This design story is about a STAS domain-containing protein from an Acidobacteriota bacterium; the sequence may be one domain of a longer protein.

Target sequence: MLKVTVERGDRVTTIKLEGKLSGPWVDEAAKVWSDVVGGTAAKDVVVDLSGVTFIDKEGKKLLGQMLGQGAQLRDGRLMTRYIINQLVQEAKDSQKKGA

The binder is a nanobody, a single antibody domain that reads its target mostly through three loops, CDR1 to CDR3. Residues are numbered straight along each chain.

Starting nanobody: EVQLVESGGGLVQPGGSLRLSCAASGRTDGILEMAWFRQAPGQEREFVAGINSDEGSTLYADSVRGRFTNSRDNSKNTLYLQMNSLRAEDTAVYYCAADVPDEDYYDYDNYYTEYWGQGTLVTVSS

Folding the sequences together gives this model.
């Protein structure tokens, strides 16, 4: 089960995820993401992962897409924080061409 | 409030094994996940292995996958780390951590509290 909440602020829109980012719930989160970035630049979006308890392979792909479009991934708990750090590092490695 | 106490650290030869334990006490019914971190001299603390409340939902750092096994005894609120095929690079202070929802917080900045143990030293050396 995954609960998705969107809080629109003056300069930052927050997508809060609570529960398991897995299975059919990844598709639901992707739909919310698409709707938000249709009206708000990805760089102005924060994805709050503090309530996420599990992420499967497809969930990790979605988070990578969000990060790659410029969103911030915030407040991962112990295990989710490791996943976020891996995604950030992969993005940095992809940007270091010819180094 | 949660208290974490690590044990099982020591000196071991390369290729050897150790089992670390982390006993949780206090208000442990709210623990959402537990994890092991380690810190070698001059380095940042790094994630090693974690397990969440969904039982069997485990995550391992790439550097330890296949060598370390994380498990949790929910009846004792104890987290175990079985470390096999130890290498010199595994030398570090190993810390146990747990997260718990904090429902008394007036501010919406943080919805959980992290608790940390004091650490147990693992030295892998000939």
């Amino acid at each position: 089960m995954l609960k998705v909440t969107v809080e629109r602020g003056d300069r930052v829109t927050t997508i809060k995820l609570e529960g398991k980012l897995s299975g059919p719930w990844v598709d639901e989160a992707a739909k919310v993401w698409s709707d938000v970035v249709g009206g708000t630049a990805a760089k102005d979006v924060v994805v709050d992962l503090s309530g996420v308890t599990f992420i499967d392979k497809e969930g990790k792909k979605l988070l990578g897409q969000m990060l790659g479009q410029g969103a911030q991934l915030r407040d991962g708990r112990l295990m989710t924080r490791y996943i976020i750090n891996q995604l950030v590092q992969e993005a940095k490695d992809s940007q270091k061409k010819g180094a | 409030e949660v208290q974490l106490v690590e044990s099982g650290g020591g000196l071991v030869q390369p290729g050897g094994s150790l089992r670390l334990s982390c006993a949780a006490s206090g208000r442990t019914d709210g623990i959402l996940e537990m994890a092991w971190f380690r810190q070698a001299p001059g380095q940042e603390r790094e994630f090693v292995a974690g397990i969440n409340s969904d039982e069997g939902s485990t995550l391992y750092a790439d550097s330890v996958r296949g060598r370390f096994t994380n498990s949790r005894d929910n009846s004792k609120n104890t987290l175990y780390l079985q470390m096999n095929s130890l290498r010199a690079e595994d030398t570090a202070v190993y810390y146990c951590a747990a997260d718990v929802p904090d429902e008394d917080y007036y501010d919406y900045d943080n919805y959980y509290t992290e608790y940390w143990g004091q650490g147990t030293l693992v030295t892998v050396s000939s």

Nothing here has been made or tested in a lab: every structure and every binding outcome is a computer prediction.

In the starting model, the nanobody sits over a target patch that mixes greasy and positively charged residues. Binder residues Leu59 and Phe47 lie against target Met79 and Tyr82, while Phe37 and Ala97 cover Leu78. Glu33, in CDR1, hydrogen-bonds through its side chain to the backbone of Leu78 and Met79. Two CDR3 acids form salt bridges: Asp99 with Arg77, and Glu114 with Arg81. Tyr112 rests on Ser50 and Arg77, and Asn52, in CDR2, bonds to the backbone of Thr53.

Each mutant below is compared with the current lead, the best design up to that point.

## Y108D

Q: Is binding lost with Y108D, a change in CDR3?

A: No, it's predicted to be preserved, and the starting design stays the current lead. Tyr108 has no steady contact with the target, and neither does Asp108. That probably explains the flat result: swapping an aromatic ring for a negative charge matters little where nothing is being touched. Elsewhere, Asp99 gains a hydrogen bond to the backbone of target Leu78, while Glu33 loses its packing there.

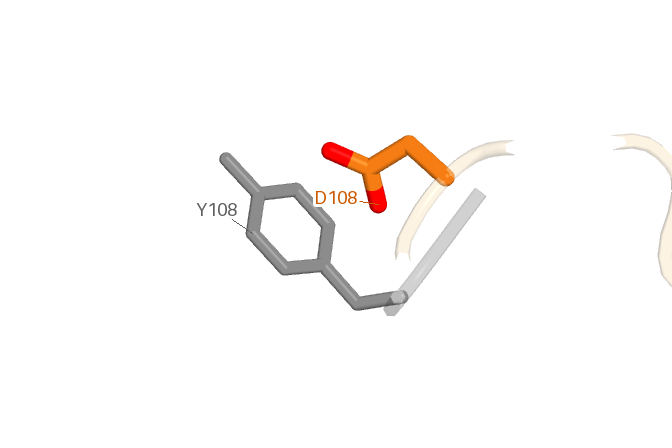
Close-up of Y108D, with the old side chain in gray and the new one in orange; no target residue is close enough to be drawn in blue. Throughout, dashed lines are the polar contacts of just the one model drawn; only those that persist from model to model count as bonds in the text.

## D54A

Q: Would you please tell me where the D54A mutant, changed in CDR2, stands relative to the current lead?

A: Level with it, by prediction, so the lead is unchanged. Asp54 makes no steady contact in the lead, so removing its charge presumably gives up little. The model doesn't settle on a reliable placement for the mutant, so its contacts can't be read in detail.

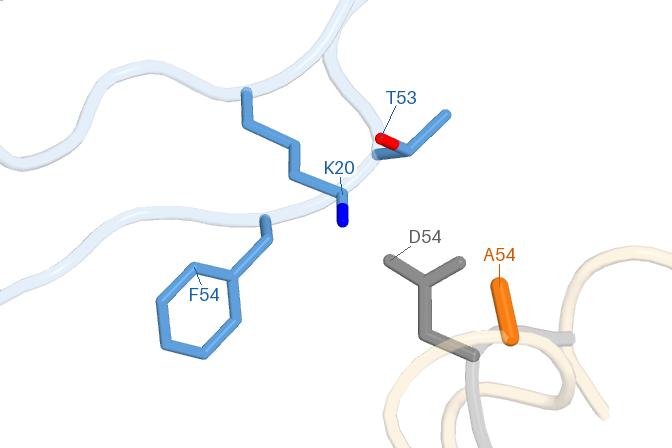
Close-up of D54A, with target residues Lys20, Thr53 and Phe54.

## G50R

Q: Characterise the effect of G50R, in CDR2, on binding to the target.

A: Unfavourable: binding is predicted to suffer, and the change is dropped. Gly50 only grazes target Met79. Arginine is far larger and carries a positive charge, and a likely reason for the decline is that this spot has little room for a long side chain. The mutant's placement is uncertain, so that remains an inference.

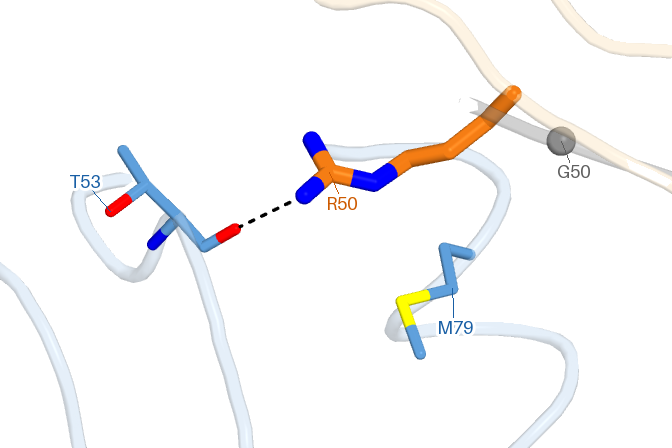
Close-up of G50R, with target residues Thr53 and Met79.

## G50P/D54T/D109S

Q: Does G50P/D54T/D109S, two changes in CDR2 and one in CDR3, leave binding intact?

A: No, it's predicted to impair binding, and the lead stays put. Gly50 has its light touch on Met79, while Asp54 and Asp109 have no steady contacts to lose. With three changes made together and no dependable pose for the mutant, the contacts can't say which one does the harm.

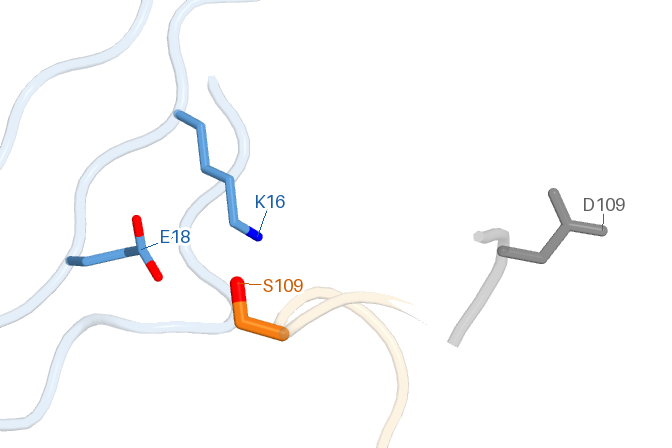
Close-up of D109S, with the mutant laid onto the earlier design's pose and target residues Lys16 and Glu18 shown.

## S57A

Q: Is binding lost with S57A, in CDR2?

A: No, the prediction is that it's preserved, though not improved, so the lead is kept. Ser57 lightly touches target Phe54 and Met79; Ala57 settles against Phe54. Around it, Asn52 also meets Phe54, Asp54 leans on Lys20, and Tyr111 hydrogen-bonds to Glu18. These extra contacts bring no predicted gain, and the model doesn't show why.

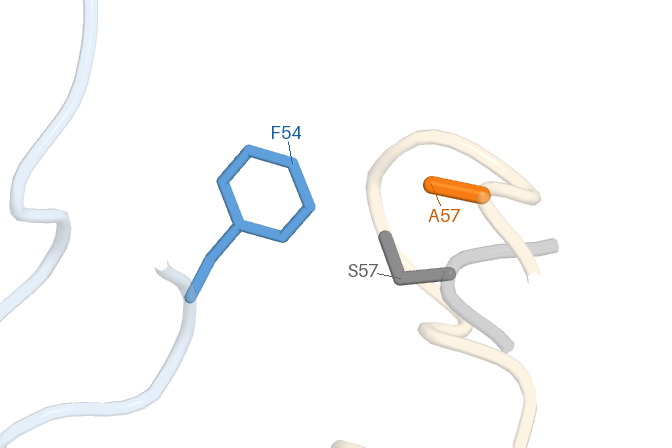
Close-up of S57A, with target residue Phe54.

## N52D

Q: Would you please tell me where the N52D mutant, changed in CDR2, stands relative to the current lead?

A: Behind it, according to the prediction, and the change is not kept. In the lead, the Asn52 side chain hydrogen-bonds to the backbone of target Thr53. Aspartate is nearly the same size but swaps a neutral amide for a negative charge, which probably disturbs that bond. The mutant's own pose is too uncertain to confirm it.

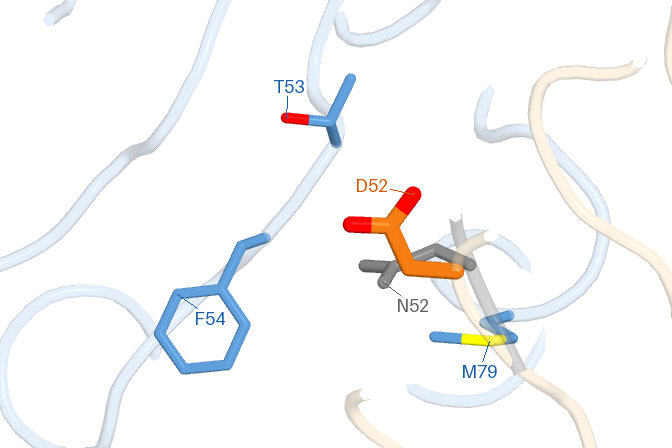
Close-up of N52D, with the mutant laid onto the earlier design's pose and target residues Thr53, Phe54 and Met79 shown.

## D99M

Q: Characterise the effect of D99M, in CDR3, on binding to the target.

A: Favourable: binding is predicted to improve by a large margin, and D99M becomes the current lead. Asp99 gives up its salt bridge with target Arg77, yet Met99 still lies against Arg77 and Leu78 and adds Gly76. A plausible reason is that a greasy side chain suits Leu78 better than a charged one. Tyr112 also gains a hydrogen bond to the backbone of Ser50, and Ser57 now packs against Phe54. Glu114 moves off Leu78 but keeps its salt bridge with Arg81.

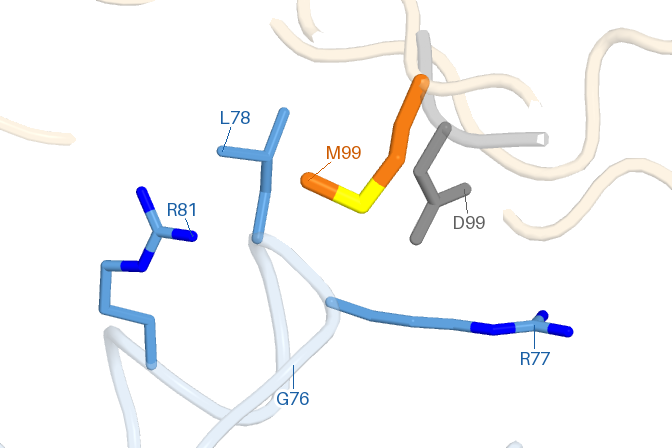
Close-up of D99M, with target residues Gly76, Arg77, Leu78 and Arg81.

## G50L/T58E/Y108V

Q: Does G50L/T58E/Y108V, two changes in CDR2 and one in CDR3, leave binding intact?

A: No, it's predicted to impair binding severely, so the D99M design remains the lead. All three original residues make only glancing contact: Gly50 and Thr58 with target Met79, Tyr108 with Lys16. The mutant has no trustworthy pose, and the changes come as a set, so the blame can't be divided among them.

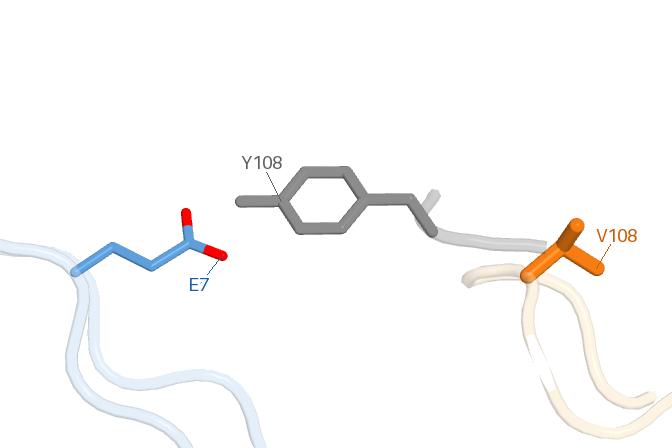
Close-up of Y108V, with target residue Glu7.

## Y108D, on the D99M background

Q: Is binding lost with Y108D when Met99 is already in place?

A: No, it's again predicted to be preserved, and the lead doesn't change. Tyr108 brushes target Lys16, whereas Asp108 brushes Arg74 instead. One faint contact replaces another, which fits a flat outcome.

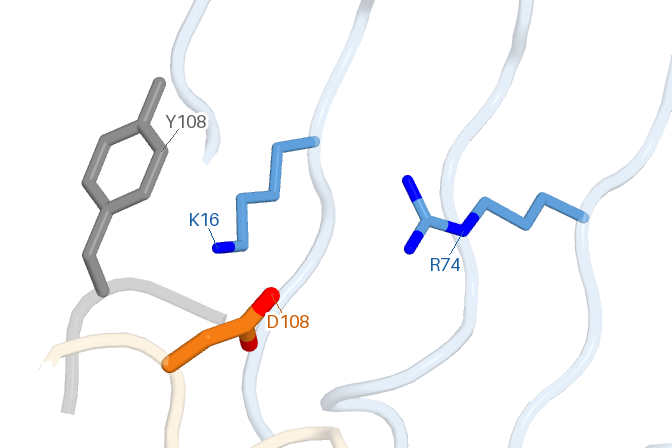
Close-up of Y108D, with the old binder laid onto the new pose and target residues Lys16 and Arg74 shown.

## L59V

Q: Would you please tell me where the L59V mutant, changed in CDR2, stands relative to the current lead?

A: Far behind it, in the model's prediction, and the change is rejected. Leu59 nestles among target Met79, Tyr82 and Ile83. Valine is just as greasy but smaller, so it probably fills that space less well. The mutant's placement isn't reliable enough to show exactly what is lost.

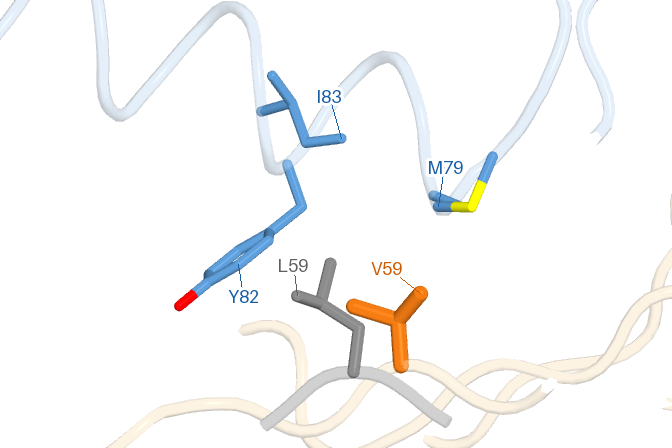
Close-up of L59V, with target residues Met79, Tyr82 and Ile83.

## Y112D

Q: Characterise the effect of Y112D, in CDR3, on binding to the target.

A: Unfavourable: binding is predicted to suffer, and Tyr112 stays. Its side chain hydrogen-bonds to the backbone of target Ser50 and lies across Ser50, Gly76 and Arg77. Asp112 forms a salt bridge with Arg77 but keeps none of the rest. The new charge pair apparently doesn't make up for the lost aromatic surface.

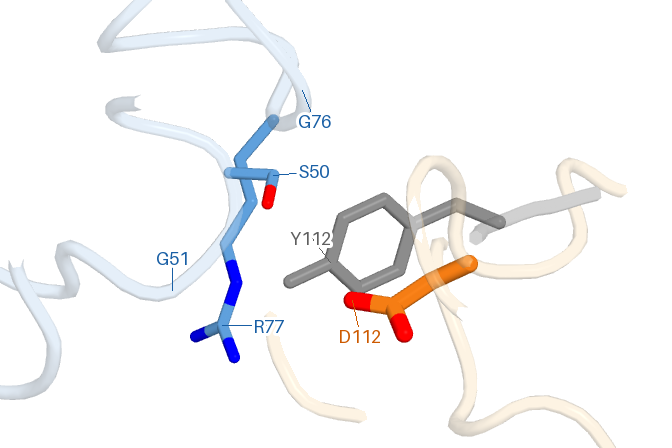
Close-up of Y112D, with target residues Ser50, Gly51, Gly76 and Arg77.

## E114L

Q: Does E114L, in CDR3, leave binding intact?

A: No, it's predicted to impair binding, and the lead keeps Glu114. The glutamate holds a salt bridge with target Arg81; Leu114 packs against Leu78 instead. Asn52 picks up a hydrogen bond to Arg77 and contact with Met79, but Tyr112 comes away from Arg77. Losing the negative charge opposite Arg81 is the likeliest cost.

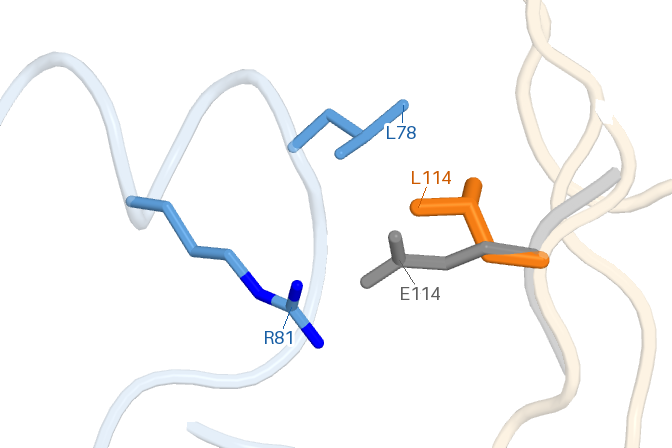
Close-up of E114L, with target residues Leu78 and Arg81.

## Y112V

Q: Is binding lost with Y112V, in CDR3?

A: Yes, binding is predicted to decline sharply, and the change is discarded. Tyr112's contacts with target Ser50, Gly76 and Arg77 shrink to a faint touch on Gly76. Valine has neither the ring nor the hydroxyl, so it probably can't cover the same ground or replace the hydrogen bond.

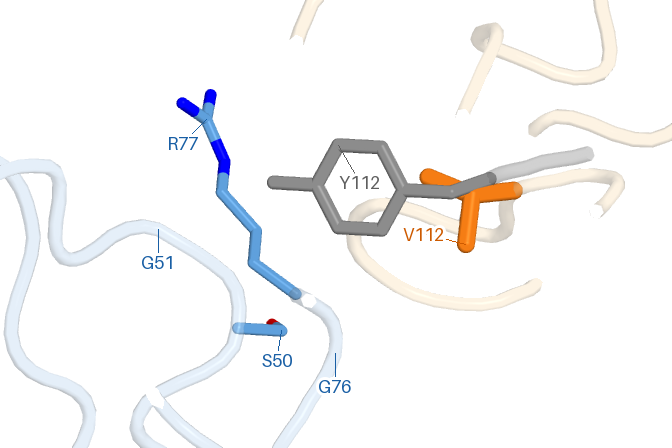
Close-up of Y112V, with target residues Ser50, Gly51, Gly76 and Arg77.

## G50F

Q: Would you please tell me where the G50F mutant, changed in CDR2, stands relative to the current lead?

A: Far behind it, by prediction, so Gly50 stays. Target Met79, which Gly50 just grazes, might look like a good partner for an aromatic ring. The bulk of phenylalanine is the probable problem, as it may be for arginine here, though once more the mutant's pose is unreliable.

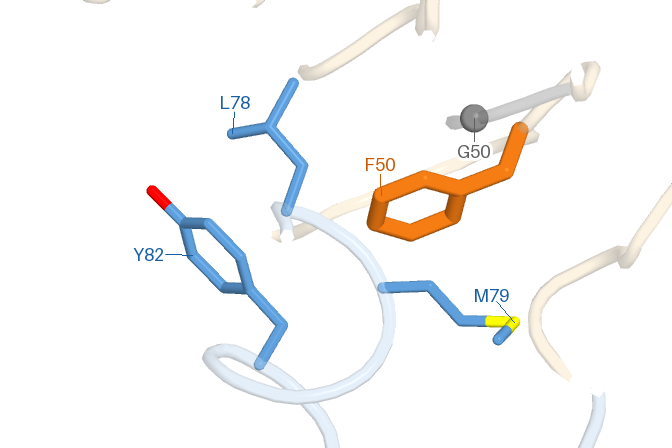
Close-up of G50F, with target residues Leu78, Met79 and Tyr82.

## N110D

Q: Characterise the effect of N110D, in CDR3, on binding to the target.

A: Unfavourable: binding is expected to suffer, and the lead is unchanged. Asn110 sits against target Ser50 and Gly51, and Asp110 has no steady contact at all. The two side chains are almost the same size, so the added negative charge is the likely cause.

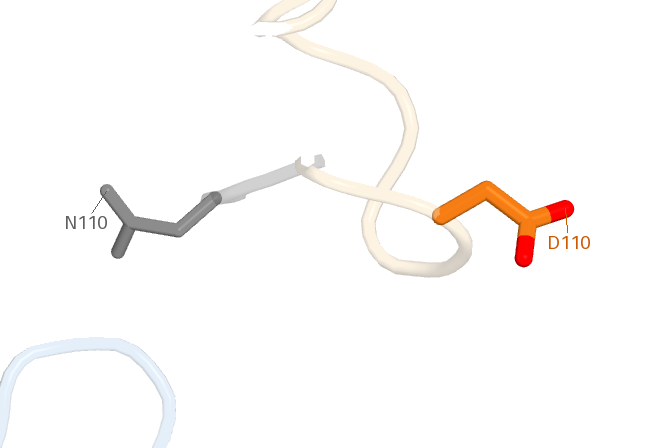
Close-up of N110D, with the old binder laid onto the new pose; no target residue is close enough to be drawn.

## S57Y

Q: Does S57Y, in CDR2, leave binding intact?

A: Yes, and it's predicted to improve it, so S57Y joins D99M in the current lead. Ser57 packs on target Phe54 alone; Tyr57 reaches both Phe54 and Met79. The broad aromatic ring probably gives these greasy neighbours more to lie against. The gain comes even though Glu33 loses its packing on Leu78.

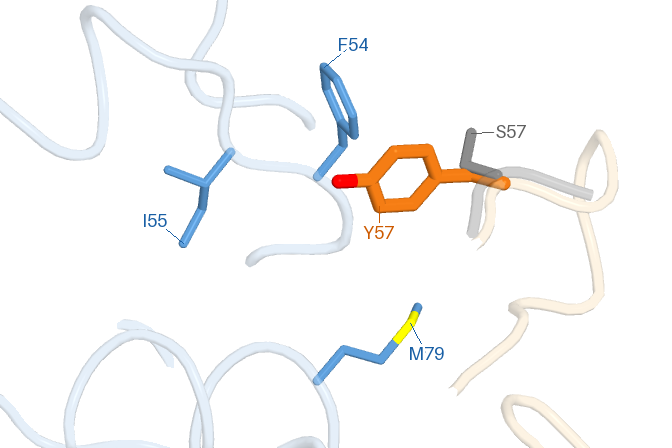
Close-up of S57Y, with target residues Phe54, Ile55 and Met79.

## E114F

Q: Is binding lost with E114F, in CDR3?

A: Yes, binding is predicted to fall a long way, and Glu114 is retained. Phe114 packs on target Leu78, Arg81 and Tyr82, but the salt bridge with Arg81 is gone. As with leucine here, greasy contact doesn't seem to replace the lost charge. The whole binder also sits differently, so a residue-by-residue comparison is only rough.

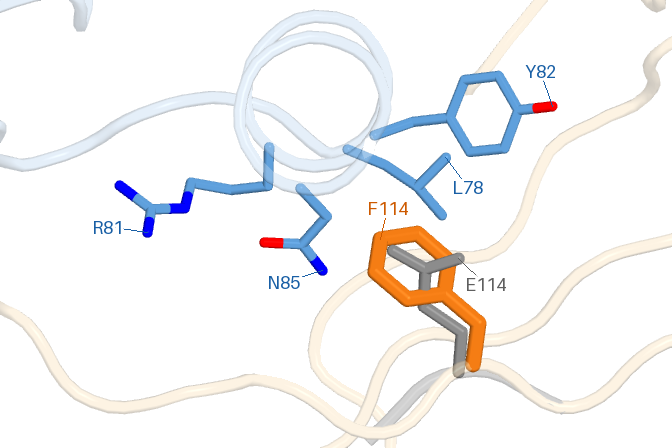
Close-up of E114F, with the old binder laid onto the new pose and target residues Leu78, Arg81, Tyr82 and Asn85 shown.

## S53A/Y108D/Y111S

Q: Would you please tell me where the S53A/Y108D/Y111S mutant, with one change in CDR2 and two in CDR3, stands relative to the current lead?

A: Ahead of it, the prediction says, and all three changes are carried forward. Ser53 and Ala53 both lack steady contacts, and Tyr111 gives up only a slight touch on target Arg74. Asp108 now hydrogen-bonds to Lys16 through its backbone, and Asn110 also bonds to Lys16. Glu33 regains Leu78, while Met99 leaves Gly76. The new links to Lys16 may help, but the contacts can't divide the credit among the three changes.

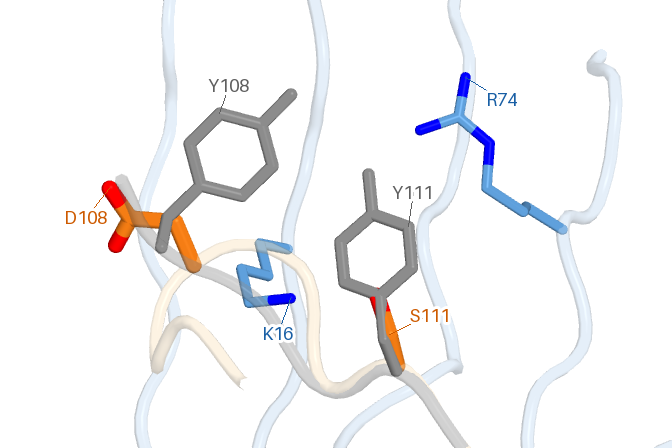
Close-up of Y108D and Y111S, with target residues Lys16 and Arg74.

## P101R/Y106P/D109E

Q: Characterise the effect of P101R/Y106P/D109E, all in CDR3, on binding to the target.

A: Unfavourable: binding is predicted to suffer, and the lead stands. Positions 101 and 106 have no steady contacts before or after. Asp109 grazes target Lys16 and Ser50, whereas Glu109 lies near Glu18, a like charge. Both hydrogen bonds to Lys16, from Asp108 and Asn110, disappear, as does Glu33's packing on Leu78. Which change is responsible remains open.

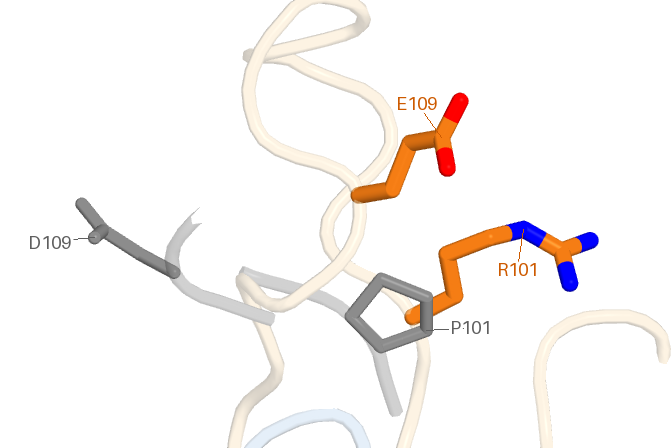
Close-up of D109E and P101R, with the old binder laid onto the new pose; no target residue is close enough to be drawn.

## The final design

The best design overall is the start plus S53A, S57Y, D99M, Y108D and Y111S, and its predicted binding is far better than the start's.

Final nanobody: EVQLVESGGGLVQPGGSLRLSCAASGRTDGILEMAWFRQAPGQEREFVAGINADEGYTLYADSVRGRFTNSRDNSKNTLYLQMNSLRAEDTAVYYCAAMVPDEDYYDDDNSYTEYWGQGTLVTVSS

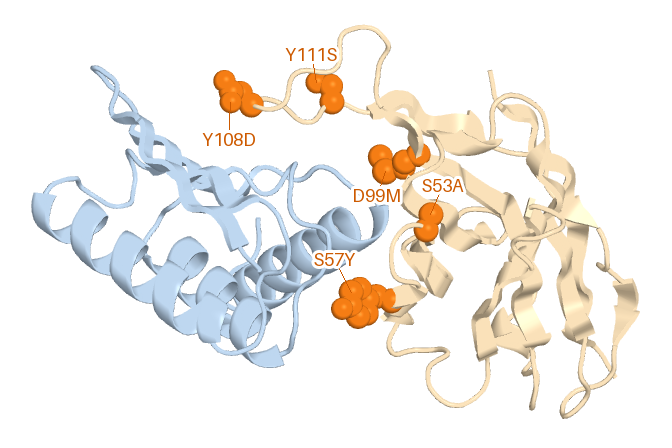
The whole final complex, with the target in pale blue, the binder in pale orange and the side chains that differ from the start as orange spheres.

## What this target wants from a binder

The predictions favor a greasy core with charged and polar contacts placed around it. Leu59 is central: it fills the space by target Met79, Tyr82 and Ile83, and even valine is predicted to do much worse. At position 99, methionine against Leu78 and Arg77 is strongly favored over aspartate, despite the lost salt bridge. At position 57, a large aromatic side chain beside Phe54 is favored, while serine and alanine look interchangeable.

Whether a negative charge is favored depends on where it sits. At position 114, glutamate facing Arg81 is favored over both leucine and phenylalanine. At position 112, though, tyrosine is favored over both aspartate and valine, so a salt bridge with Arg77 alone doesn't appear to be enough. Asparagine is favored at positions 52 and 110, where aspartate is predicted to weaken binding.

The predictions also favor leaving Gly50 alone. Arginine and phenylalanine are each predicted to hurt there, and the sets containing proline or leucine also fare worse, though those sets carry other changes.

Some positions remain unsettled. Y108D is neutral alone in both backgrounds tested, and its part in the later gain can't be separated from S53A and Y111S. Changes at position 109 appear only in losing sets, so caution there is reasonable, but unproven even by the model.